# A minibinder on the surface of Spiroplasma RadC

The surface this binder covers on RadC, a DNA repair protein from Spiroplasma, runs across loops, strands and helices, mixing charged side chains with nonpolar ones. The target sequence may represent a single domain of the protein.

Target: MKFKDFQNDKKPREKAIKYGIASLTDEELLAIILRTGTKEKNVLLLARDIIDTFKGIENFNQIEFNSLIKIKGIGKSKALELVTCLELTKRIKLVNKQFQYAKIIWPEDVFNLVKDYYEDLKHEHFYLLLLNNQNKLIHQNLLYKGTHDSLKVDIKDILYLAITYRANKIICIHNHPGGDSEASFADLKITQELKKQLKIFEITLLDHIIIGWENYYSINLNKKYLFPIDK

Starting binder, 89 residues: MPTLREIIENKEDLKEKILYPYVNAFARVAHEIKREYAKKYGLSDEEKVEAMNIVERLTDAYEEELSEWLDKNIDDLAKALLEMLDKLE

Folding the sequences together gives this model.
Amino acid sequence: MKFKDFQNDKKPREKAIKYGIASLTDEELLAIILRTGTKEKNVLLLARDIIDTFKGIENFNQIEFNSLIKIKGIGKSKALELVTCLELTKRIKLVNKQFQYAKIIWPEDVFNLVKDYYEDLKHEHFYLLLLNNQNKLIHQNLLYKGTHDSLKVDIKDILYLAITYRANKIICIHNHPGGDSEASFADLKITQELKKQLKIFEITLLDHIIIGWENYYSINLNKKYLFPIDK
Amino acid sequence: MPTLREIIENKEDLKEKILYPYVNAFARVAHEIKREYAKKYGLSDEEKVEAMNIVERLTDAYEEELSEWLDKNIDDLAKALLEMLDKLE
């Protein structure tokens, strides 16, 4: 069921149901929260206006209720919904920071950090951990969600994030949904190329970890590890 | 996967096929020594990170030295490997 662009209020929800929430753009995510547009703008255009007003989603932590209601088309109800969502993300981040203060030193520290995320995934997910010189986690990001046929890691996206967050060290992680953690030739080549590129910026690739069903593999150490049975 | 002869004849591929297994083996041994030392002497997390930084610097230095040696010797290595391969055929 496909309509012209003036039916855009429903399309972000349909895309999210069909392909998952992670497939949505920032405007599409915000459009779901806003629910509807105005007489003059569909909800996607309204979402874009908010993003432009605050000069990108990275500045949303600065948003206040009174700033939002000054935007044409944003009344008290939409403003309250948005600040409530933002407050919830702040509280979630505070909880996550408390659990992420442990230093990441060994391959099992990486595995323990991400094991619940990788449980029962049907597709390859490429995940990036950004660390400071004290091996504290400063950022984590899902970079790619693969399809059945191919997954290509774009080194430019990894470099962009590493430089943007001023990381000193990074760790790459992905899974093999088939259960075998053995690195492919492509996995090895991208790991070596990424290590070379990061070194130019004095950033260390500490490891690339591949998650299987009951094992994980360290590319940089060339070693397979079994999941702990009783811990 | 390229054949063994194809790898040997492409000297950048040959270099990479030699270099990274030895660098990874060095890193693994150094990591294991660091881990056993940390257990034995009850190192703090800060001391473990300092030891990791030292291991990373040593691994980088090893990689640079082996890479330079390979650059100087790769032609001779490729010739020797091709001679051995020809004898097996």
């Amino acid at each position: 069921m496909k309509f012209k662009d003036f039916q855009n209020d429903k399309k972000p929800r349909e895309k999210a149901i069909k392909y998952g929430i992670a497939s949505l753009t920032d405007e599409e995510l915000l459009a779901i929260i806003l629910r509807t547009g105005t007489k003059e703008k569909n909800v996607l255009l309204l979402a874009r206006d908010i993003i432009d007003t605050f000069k990108g989603i990275e500045n949303f932590n600065q948003i206040e209720f009174n700033s939002l209601i000054k935007i044409k088309g944003i009344g008290k109800s939409k403003a309250l919904e948005l600040v409530t969502c933002l407050e919830l993300t702040k509280r979630i981040k505070l909880v996550n920071k408390q659990f992420q203060y442990a230093k990441i030193i060994w391959p099992e520290d990486v595995f323990n950090l991400v094991k619940d995320y990788y449980e029962d995934l049907k597709h390859e997910h490429f995940y990036l951990l950004l660390l400071n010189n004290q091996n504290k986690l400063i950022h984590q990001n899902l970079l790619y969600k693969g399809t059945h046929d191919s997954l290509k890691v774009d080194i430019k996206d990894i470099l962009y994030l590493a430089i943007t967050y001023r990381a000193n060290k990074i760790i790459c992680i992905h899974n093999h949904p088939g259960g075998d953690s053995e690195a492919s030739f492509a996995d090895l080549k991208i790991t070596q190329e990424l290590k070379k590129q990061l070194k130019i910026f004095e950033i260390t690739l500490l490891d690339h970890i591949i998650i299987g069903w009951e094992n994980y593999y360290s590319i940089n150490l060339n070693k397979k590890y079994l999941f702990p049975i009783d811990k | 996967m390229p054949t063994l002869r194809e790898i040997i004849e492409n000297k950048e591929d040959l270099k990479e096929k030699i270099l990274y297994p030895y660098v990874n083996a060095f890193a693994r041994v150094a990591h294991e020594i660091k881990r056993e030392y940390a257990k034995k002497y009850g190192l703090s997390d800060e001391e473990k990170v300092e030891a990791m930084n030292i291991v990373e610097r040593l691994t980088d230095a090893y990689e640079e030295e082996l890479s330079e040696w390979l650059d100087k010797n790769i032609d001779d290595l490729a010739k020797a490997l091709l001679e051995m391969l020809d004898k097996l055929e």

Every structure and binding outcome here comes from computation, and nothing has been measured. Each variant carries mutations in the binder and is compared with the running best. At first that is the starting design, which has no reliably predicted position on the target.

## The acidic side chains of helix 3

In what direction, if any, would isoleucine in place of Asp60 and lysine in place of Glu63 move binding? Downward, by prediction. Both mutations remove negative charge from the binder's helix 3. Neither design is placed with confidence, so contacts cannot explain the decline, and the start remains the running best.

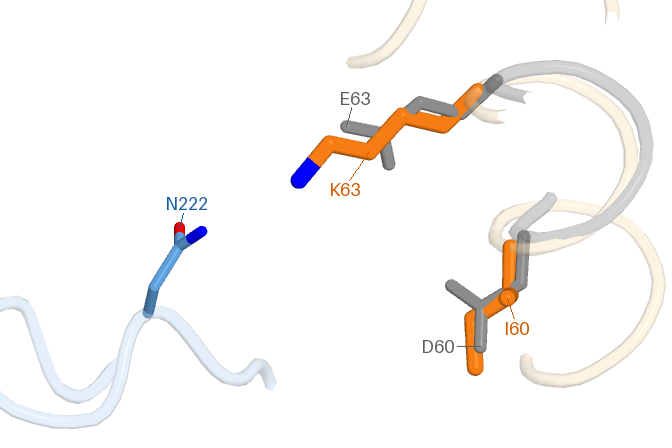
Isoleucine in place of Asp60 and lysine in place of Glu63 appear with target Asn222, the old binder laid onto the new pose, with old side chains gray, new ones orange and target residues blue. The close-ups each come from a single predicted structure, whose polar contacts are dashed; the text counts only contacts that most of the models share.

Are aspartate in place of Glu46 and glutamate in place of Asp60 likely to harm binding? No, they are predicted to help. The binder now takes a definite position, in which Asp46 forms a salt bridge with target Lys103 and Glu60 grazes target Lys199. Both mutations keep the charge and alter only reach. The salt bridge is a plausible contributor, though neither mutation is tested alone. Both carry forward.

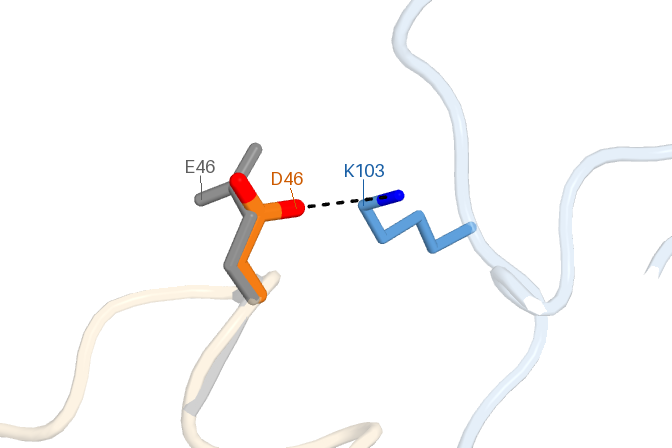
Aspartate in place of Glu46 is shown with target Lys103.

## Helices 2 and 3, from target Trp106 to Asn222

What do phenylalanine in place of Arg35 and glutamate in place of Asp46 do to binding? They impair it greatly in the prediction. In the running best, Arg35 on helix 2 lies against target Trp106 and pairs with target Glu108. Phenylalanine brings a rigid, uncharged ring, while position 46 returns to the longer acid of the start. Either could explain why the binder loses its defined placement, and neither is kept.

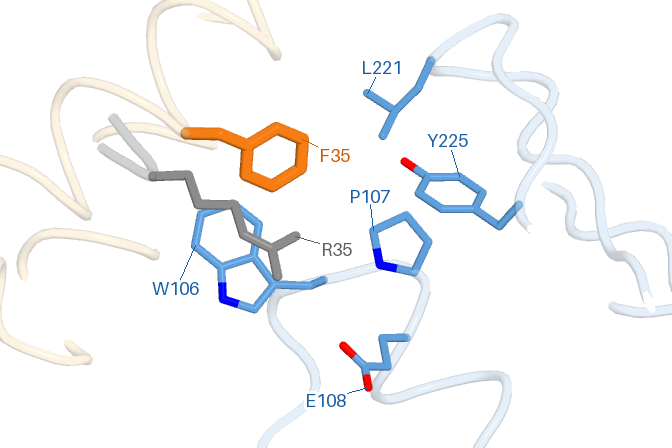
Phenylalanine in place of Arg35 is shown with target Trp106, Glu108 and Leu221.

Do serine in place of Asn24 and glutamine in place of Asn53 compromise binding relative to the running best? Yes, predicted binding suffers severely. Asn24 hydrogen-bonds to the backbone of target Ile219 and touches target Asn222, while Asn53 hydrogen-bonds to target Lys169. Such bonds are sensitive to side-chain length, but the variant's position is too uncertain to show which change matters. It is set aside.

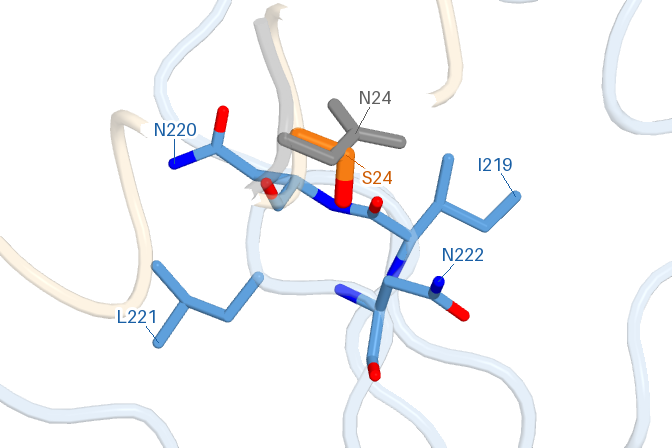
Serine in place of Asn24 appears with target Ile219 through Asn222, the variant laid onto the earlier design's pose.

Are glutamate in place of Ala25 and glutamine in place of Met52 expected to increase affinity? No, a large decrease is expected. Ala25 has no lasting contact with the target, whereas Met52 rests on target Trp106. A polar amide may suit that ring less well than methionine does, although the added charge at 25 could also matter. No dependable pose emerges, and both mutations are dropped.

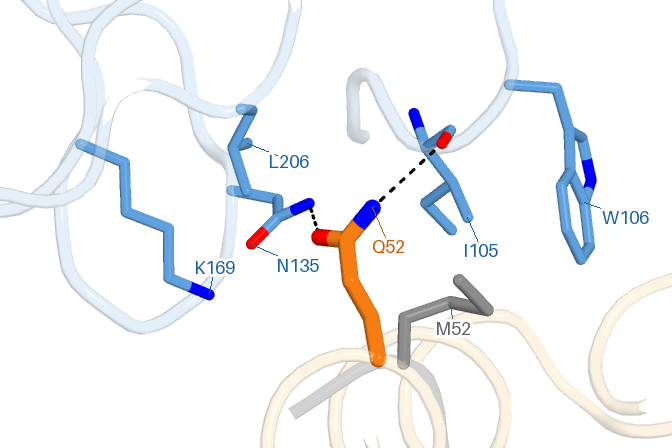
Glutamine in place of Met52 is shown with target Ile105, Trp106 and Asn135.

Are arginine in place of Asp46 and histidine in place of Val49 likely to strengthen binding? No, they are predicted to weaken it sharply. Arginine puts a positive charge where Asp46 pairs with target Lys103. Histidine may crowd the spot where compact Val49 fits against target Ile105, Gln134 and Asn135. Both explanations are inferences, since the variant cannot be placed reliably. The running best stands.

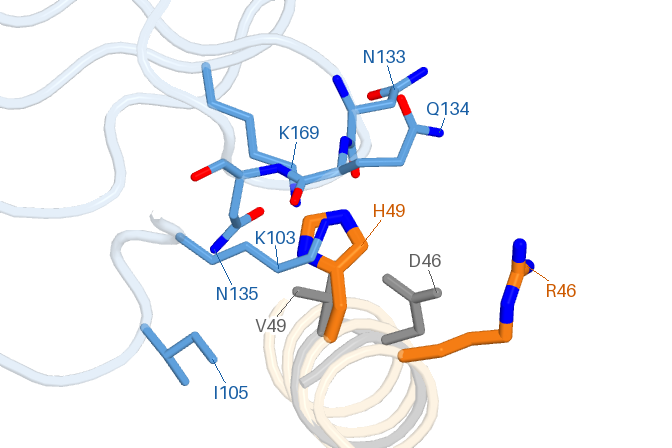
Arginine in place of Asp46 and histidine in place of Val49 appear with target Lys103, Ile105, Gln134 and Asn135, the variant laid onto the earlier design's pose.

Which way, if any, would serine in place of Glu16 and leucine in place of Arg35 move binding? Downward, as modelled. Glu16 forms salt bridges with target Lys189 and Lys196, as Arg35 does with target Glu108. Neither replacement is charged, but with the new pose uncertain, the decline cannot be traced to any particular bridge. Neither mutation is retained.

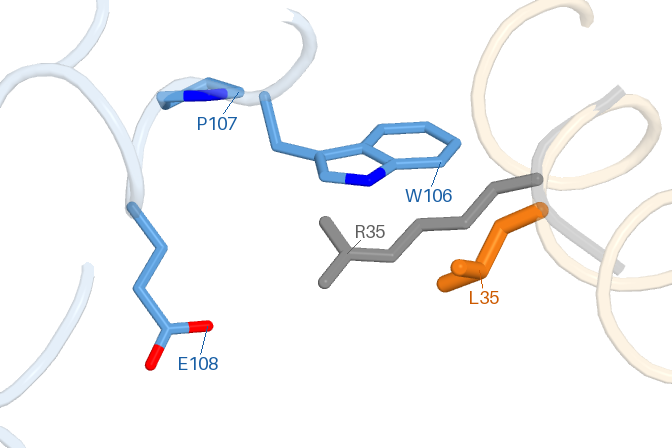
Leucine in place of Arg35 is shown with target Trp106, Pro107 and Glu108.

Are prolines in place of Arg28 and Arg35 likely to be harmful to binding? Yes, the predicted harm is large. Arg28 hydrogen-bonds to the target backbone at Leu221 and Asn222 and leans on target Leu221 and Lys223. Proline has none of arginine's reach and lacks the backbone NH that a helix uses, so these mutations probably distort helix 2 as well. The variant finds no clear position and is discarded.

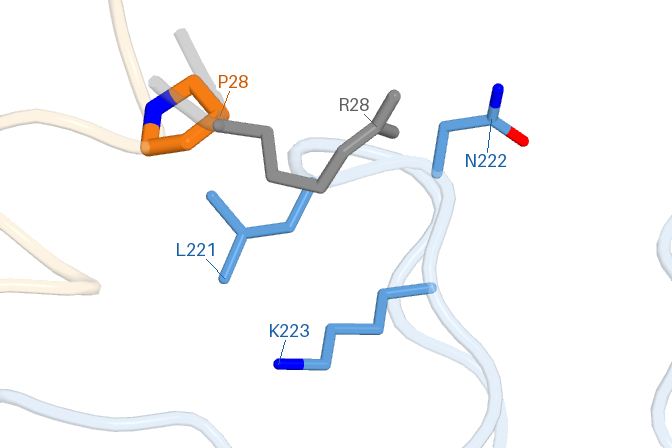
Proline in place of Arg28 is shown with target Leu221, Asn222 and Lys223.

In brief, how do glutamine in place of Ala27 and glutamate in place of Asp45 affect binding? They greatly impair it, by prediction. Ala27 only brushes target Asn220 and Leu221, and Asp45 sits against target Lys103. Both replacements are longer, so crowding is possible, but there is no trustworthy pose to confirm it. The running best is unchanged.

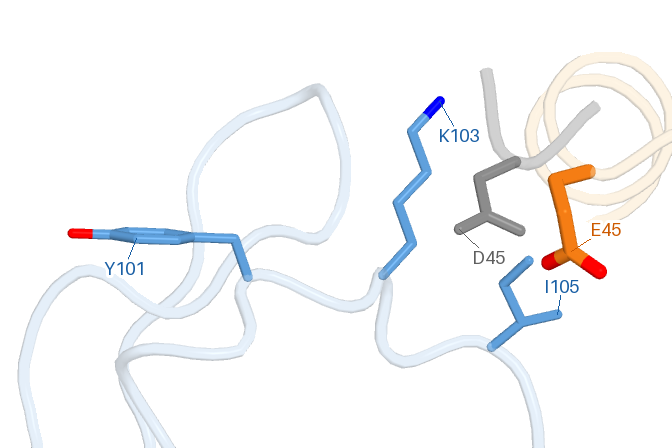
Glutamate in place of Asp45 is shown with target Tyr101, Lys103 and Ile105.

Do glutamate in place of Arg35 and aspartate in place of Glu60 compromise binding? Yes, computed binding is weaker. An acid at 35 might be repelled by target Glu108, and the shorter acid at 60 undoes a mutation carried in the running best. The binder's placement becomes uncertain, and the variant is left behind.

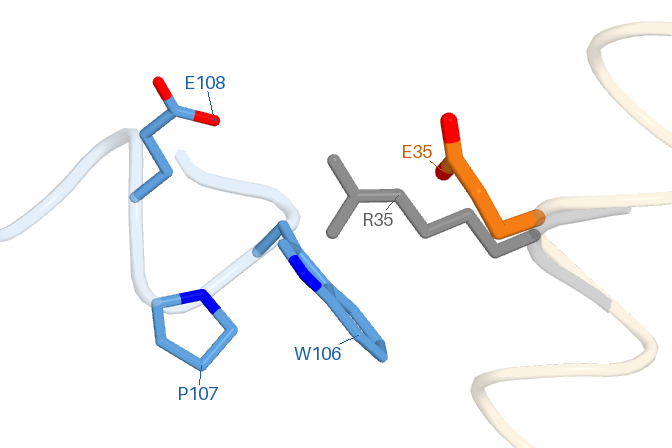
Glutamate in place of Arg35 is shown with target Trp106, Pro107 and Glu108.

Are phenylalanine in place of Tyr20 and glutamate in place of Arg35 expected to raise affinity? No, a decrease is expected. Tyr20 lies against target Gln192, and phenylalanine keeps its ring without the hydroxyl. This variant also lacks a settled pose and is dropped. Glutamate at 35 is shared with the previous decline, which casts suspicion on it without isolating it.

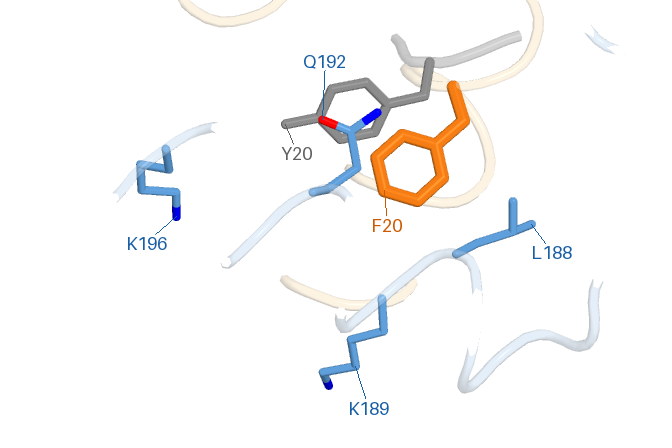
Phenylalanine in place of Tyr20 is shown with target Leu188, Lys189, Gln192 and Lys196.

## The middle of helix 3 and the target's loops

Are alanine in place of Lys34 and glutamine in place of Glu56 likely to strengthen binding? Yes, the predicted gain is large. Lys34 makes no consistent contact, while Ala34 just reaches target Trp106. Glu56 pairs with target Lys169 and touches target Leu206, whereas neutral Gln56 lies against target Thr204. Elsewhere, binder Tyr20 gains a hydrogen bond to target Gln192. A gain despite a lost salt bridge suggests that the binder seats better overall. Both mutations join the running best.

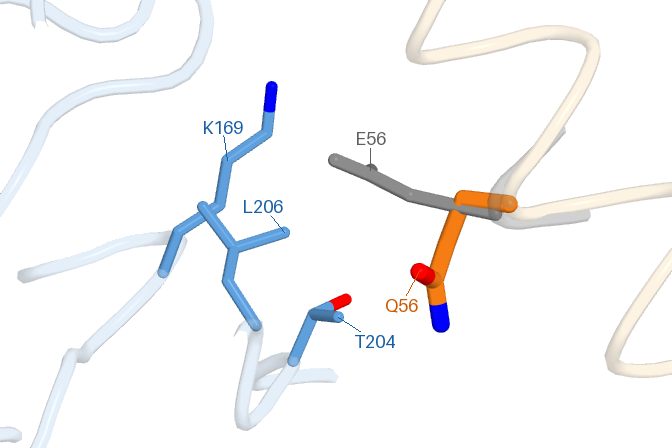
Glutamine in place of Glu56 is shown with target Lys169, Thr204 and Leu206.

In what direction, if any, would methionine in place of Lys48 and serine in place of Val49 move binding? The prediction moves downward. Met48 covers target Ile105 and Trp106 as the lysine does. Ser49 trades valine's packing against target Lys103, Ile105, Gln134 and Asn135 for a hydrogen bond to the Gln134 backbone. Binder Asn53 gains a bond to the backbone of target Asn133, while binder Asp45 loses touch with target Ile105. The new bonds may not repay the lost packing, and neither mutation is kept.

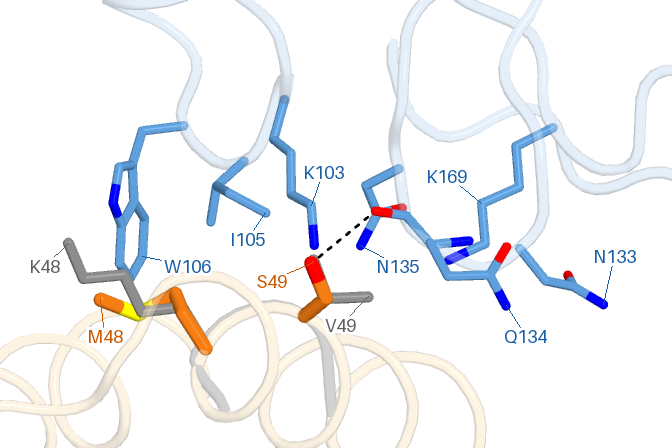
Methionine in place of Lys48 and serine in place of Val49 are shown with target Ile105, Trp106, Gln134 and Asn135.

## Along helix 2

Are isoleucine in place of Glu16 and alanine in place of Asn24 likely to harm binding? No, a benefit is predicted. Position 16 exchanges a salt bridge with target Lys196 for packing against target Phe185 and Lys189. Position 24 gives up its bond to the backbone of target Ile219 and nestles against target Leu221 and Asn222. Binder Asp13 now touches target Phe185 and pairs with target Lys189, although Tyr20 parts from target Gln192. Nonpolar packing and the new charge pair plausibly outweigh the losses. Both mutations carry forward.

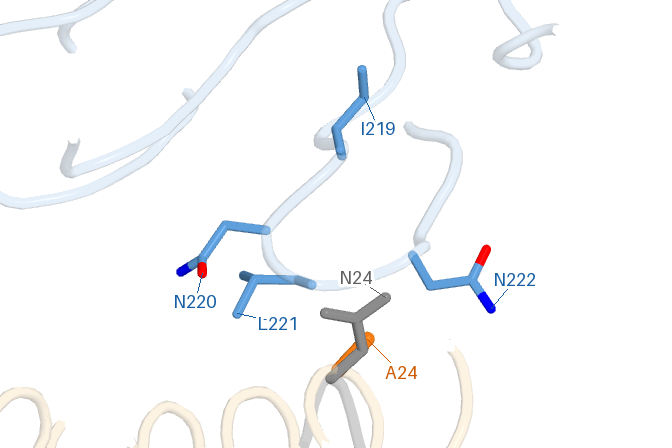
Alanine in place of Asn24 is shown with target Ile219 through Asn222.

What do methionine in place of Lys17 and valine in place of Arg35 do to binding? They have about no predicted effect. Met17 touches target Phe185 as the lysine does. Val35 stays against target Trp106 without the salt bridge to target Glu108, and binder Ala24 loses contact with target Leu221. The bridge therefore seems dispensable here, unless methionine compensates for it. The running best stays.

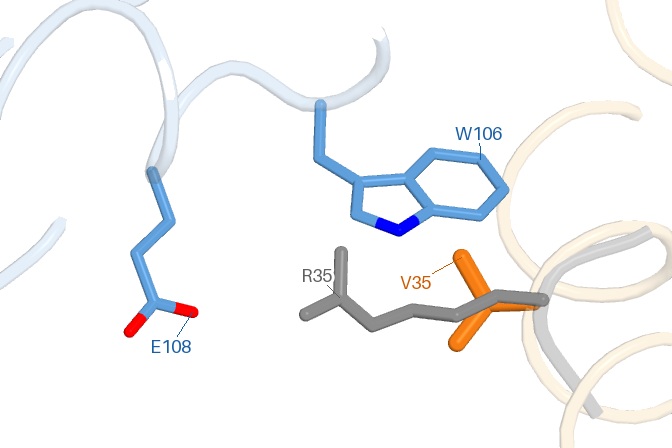
Valine in place of Arg35 is shown with target Trp106 and Glu108.

## The whole interface

The best design overall differs from the start by Ile16, Ala24, Ala34, Asp46, Gln56 and Glu60. It is predicted to bind far better, with a confidently modelled interface.

Final binder: MPTLREIIENKEDLKIKILYPYVAAFARVAHEIAREYAKKYGLSDDEKVEAMNIVQRLTEAYEEELSEWLDKNIDDLAKALLEMLDKLE

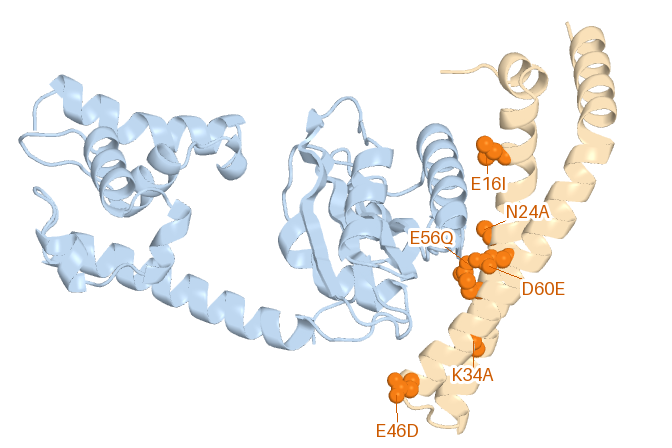
The final complex shows the target in pale blue and the binder in pale orange, with side chains that differ from the start as orange spheres.

On binder helix 2, the predictions favor acidic Asp13 and nonpolar Ile16 against target Phe185 and Lys189, and a small alanine at 24. Tyr20 hydrogen-bonds to target Tyr217 and the Ile219 backbone, and Arg28 reaches the target backbone at Leu221 and Asn222. Position 35 covers target Trp106, with arginine or, alongside Met17, valine.

On helix 3, they favor a short acid at 46 for target Lys103, and the hydrocarbon portions of Lys48, Val49 and Met52 around target Ile105 and Trp106. Neutral amides at 53 and 56 meet target Lys169 and Thr204, and acidic Glu63 meets target Gln192 and Lys195.

The predictions disfavor proline in helix 2, an acid at 35, positive charge at 46 or 63, polar replacements at 49 or 52, and longer side chains at 27, 45 or 53. Because the mutations come in pairs, each single-position preference remains an inference.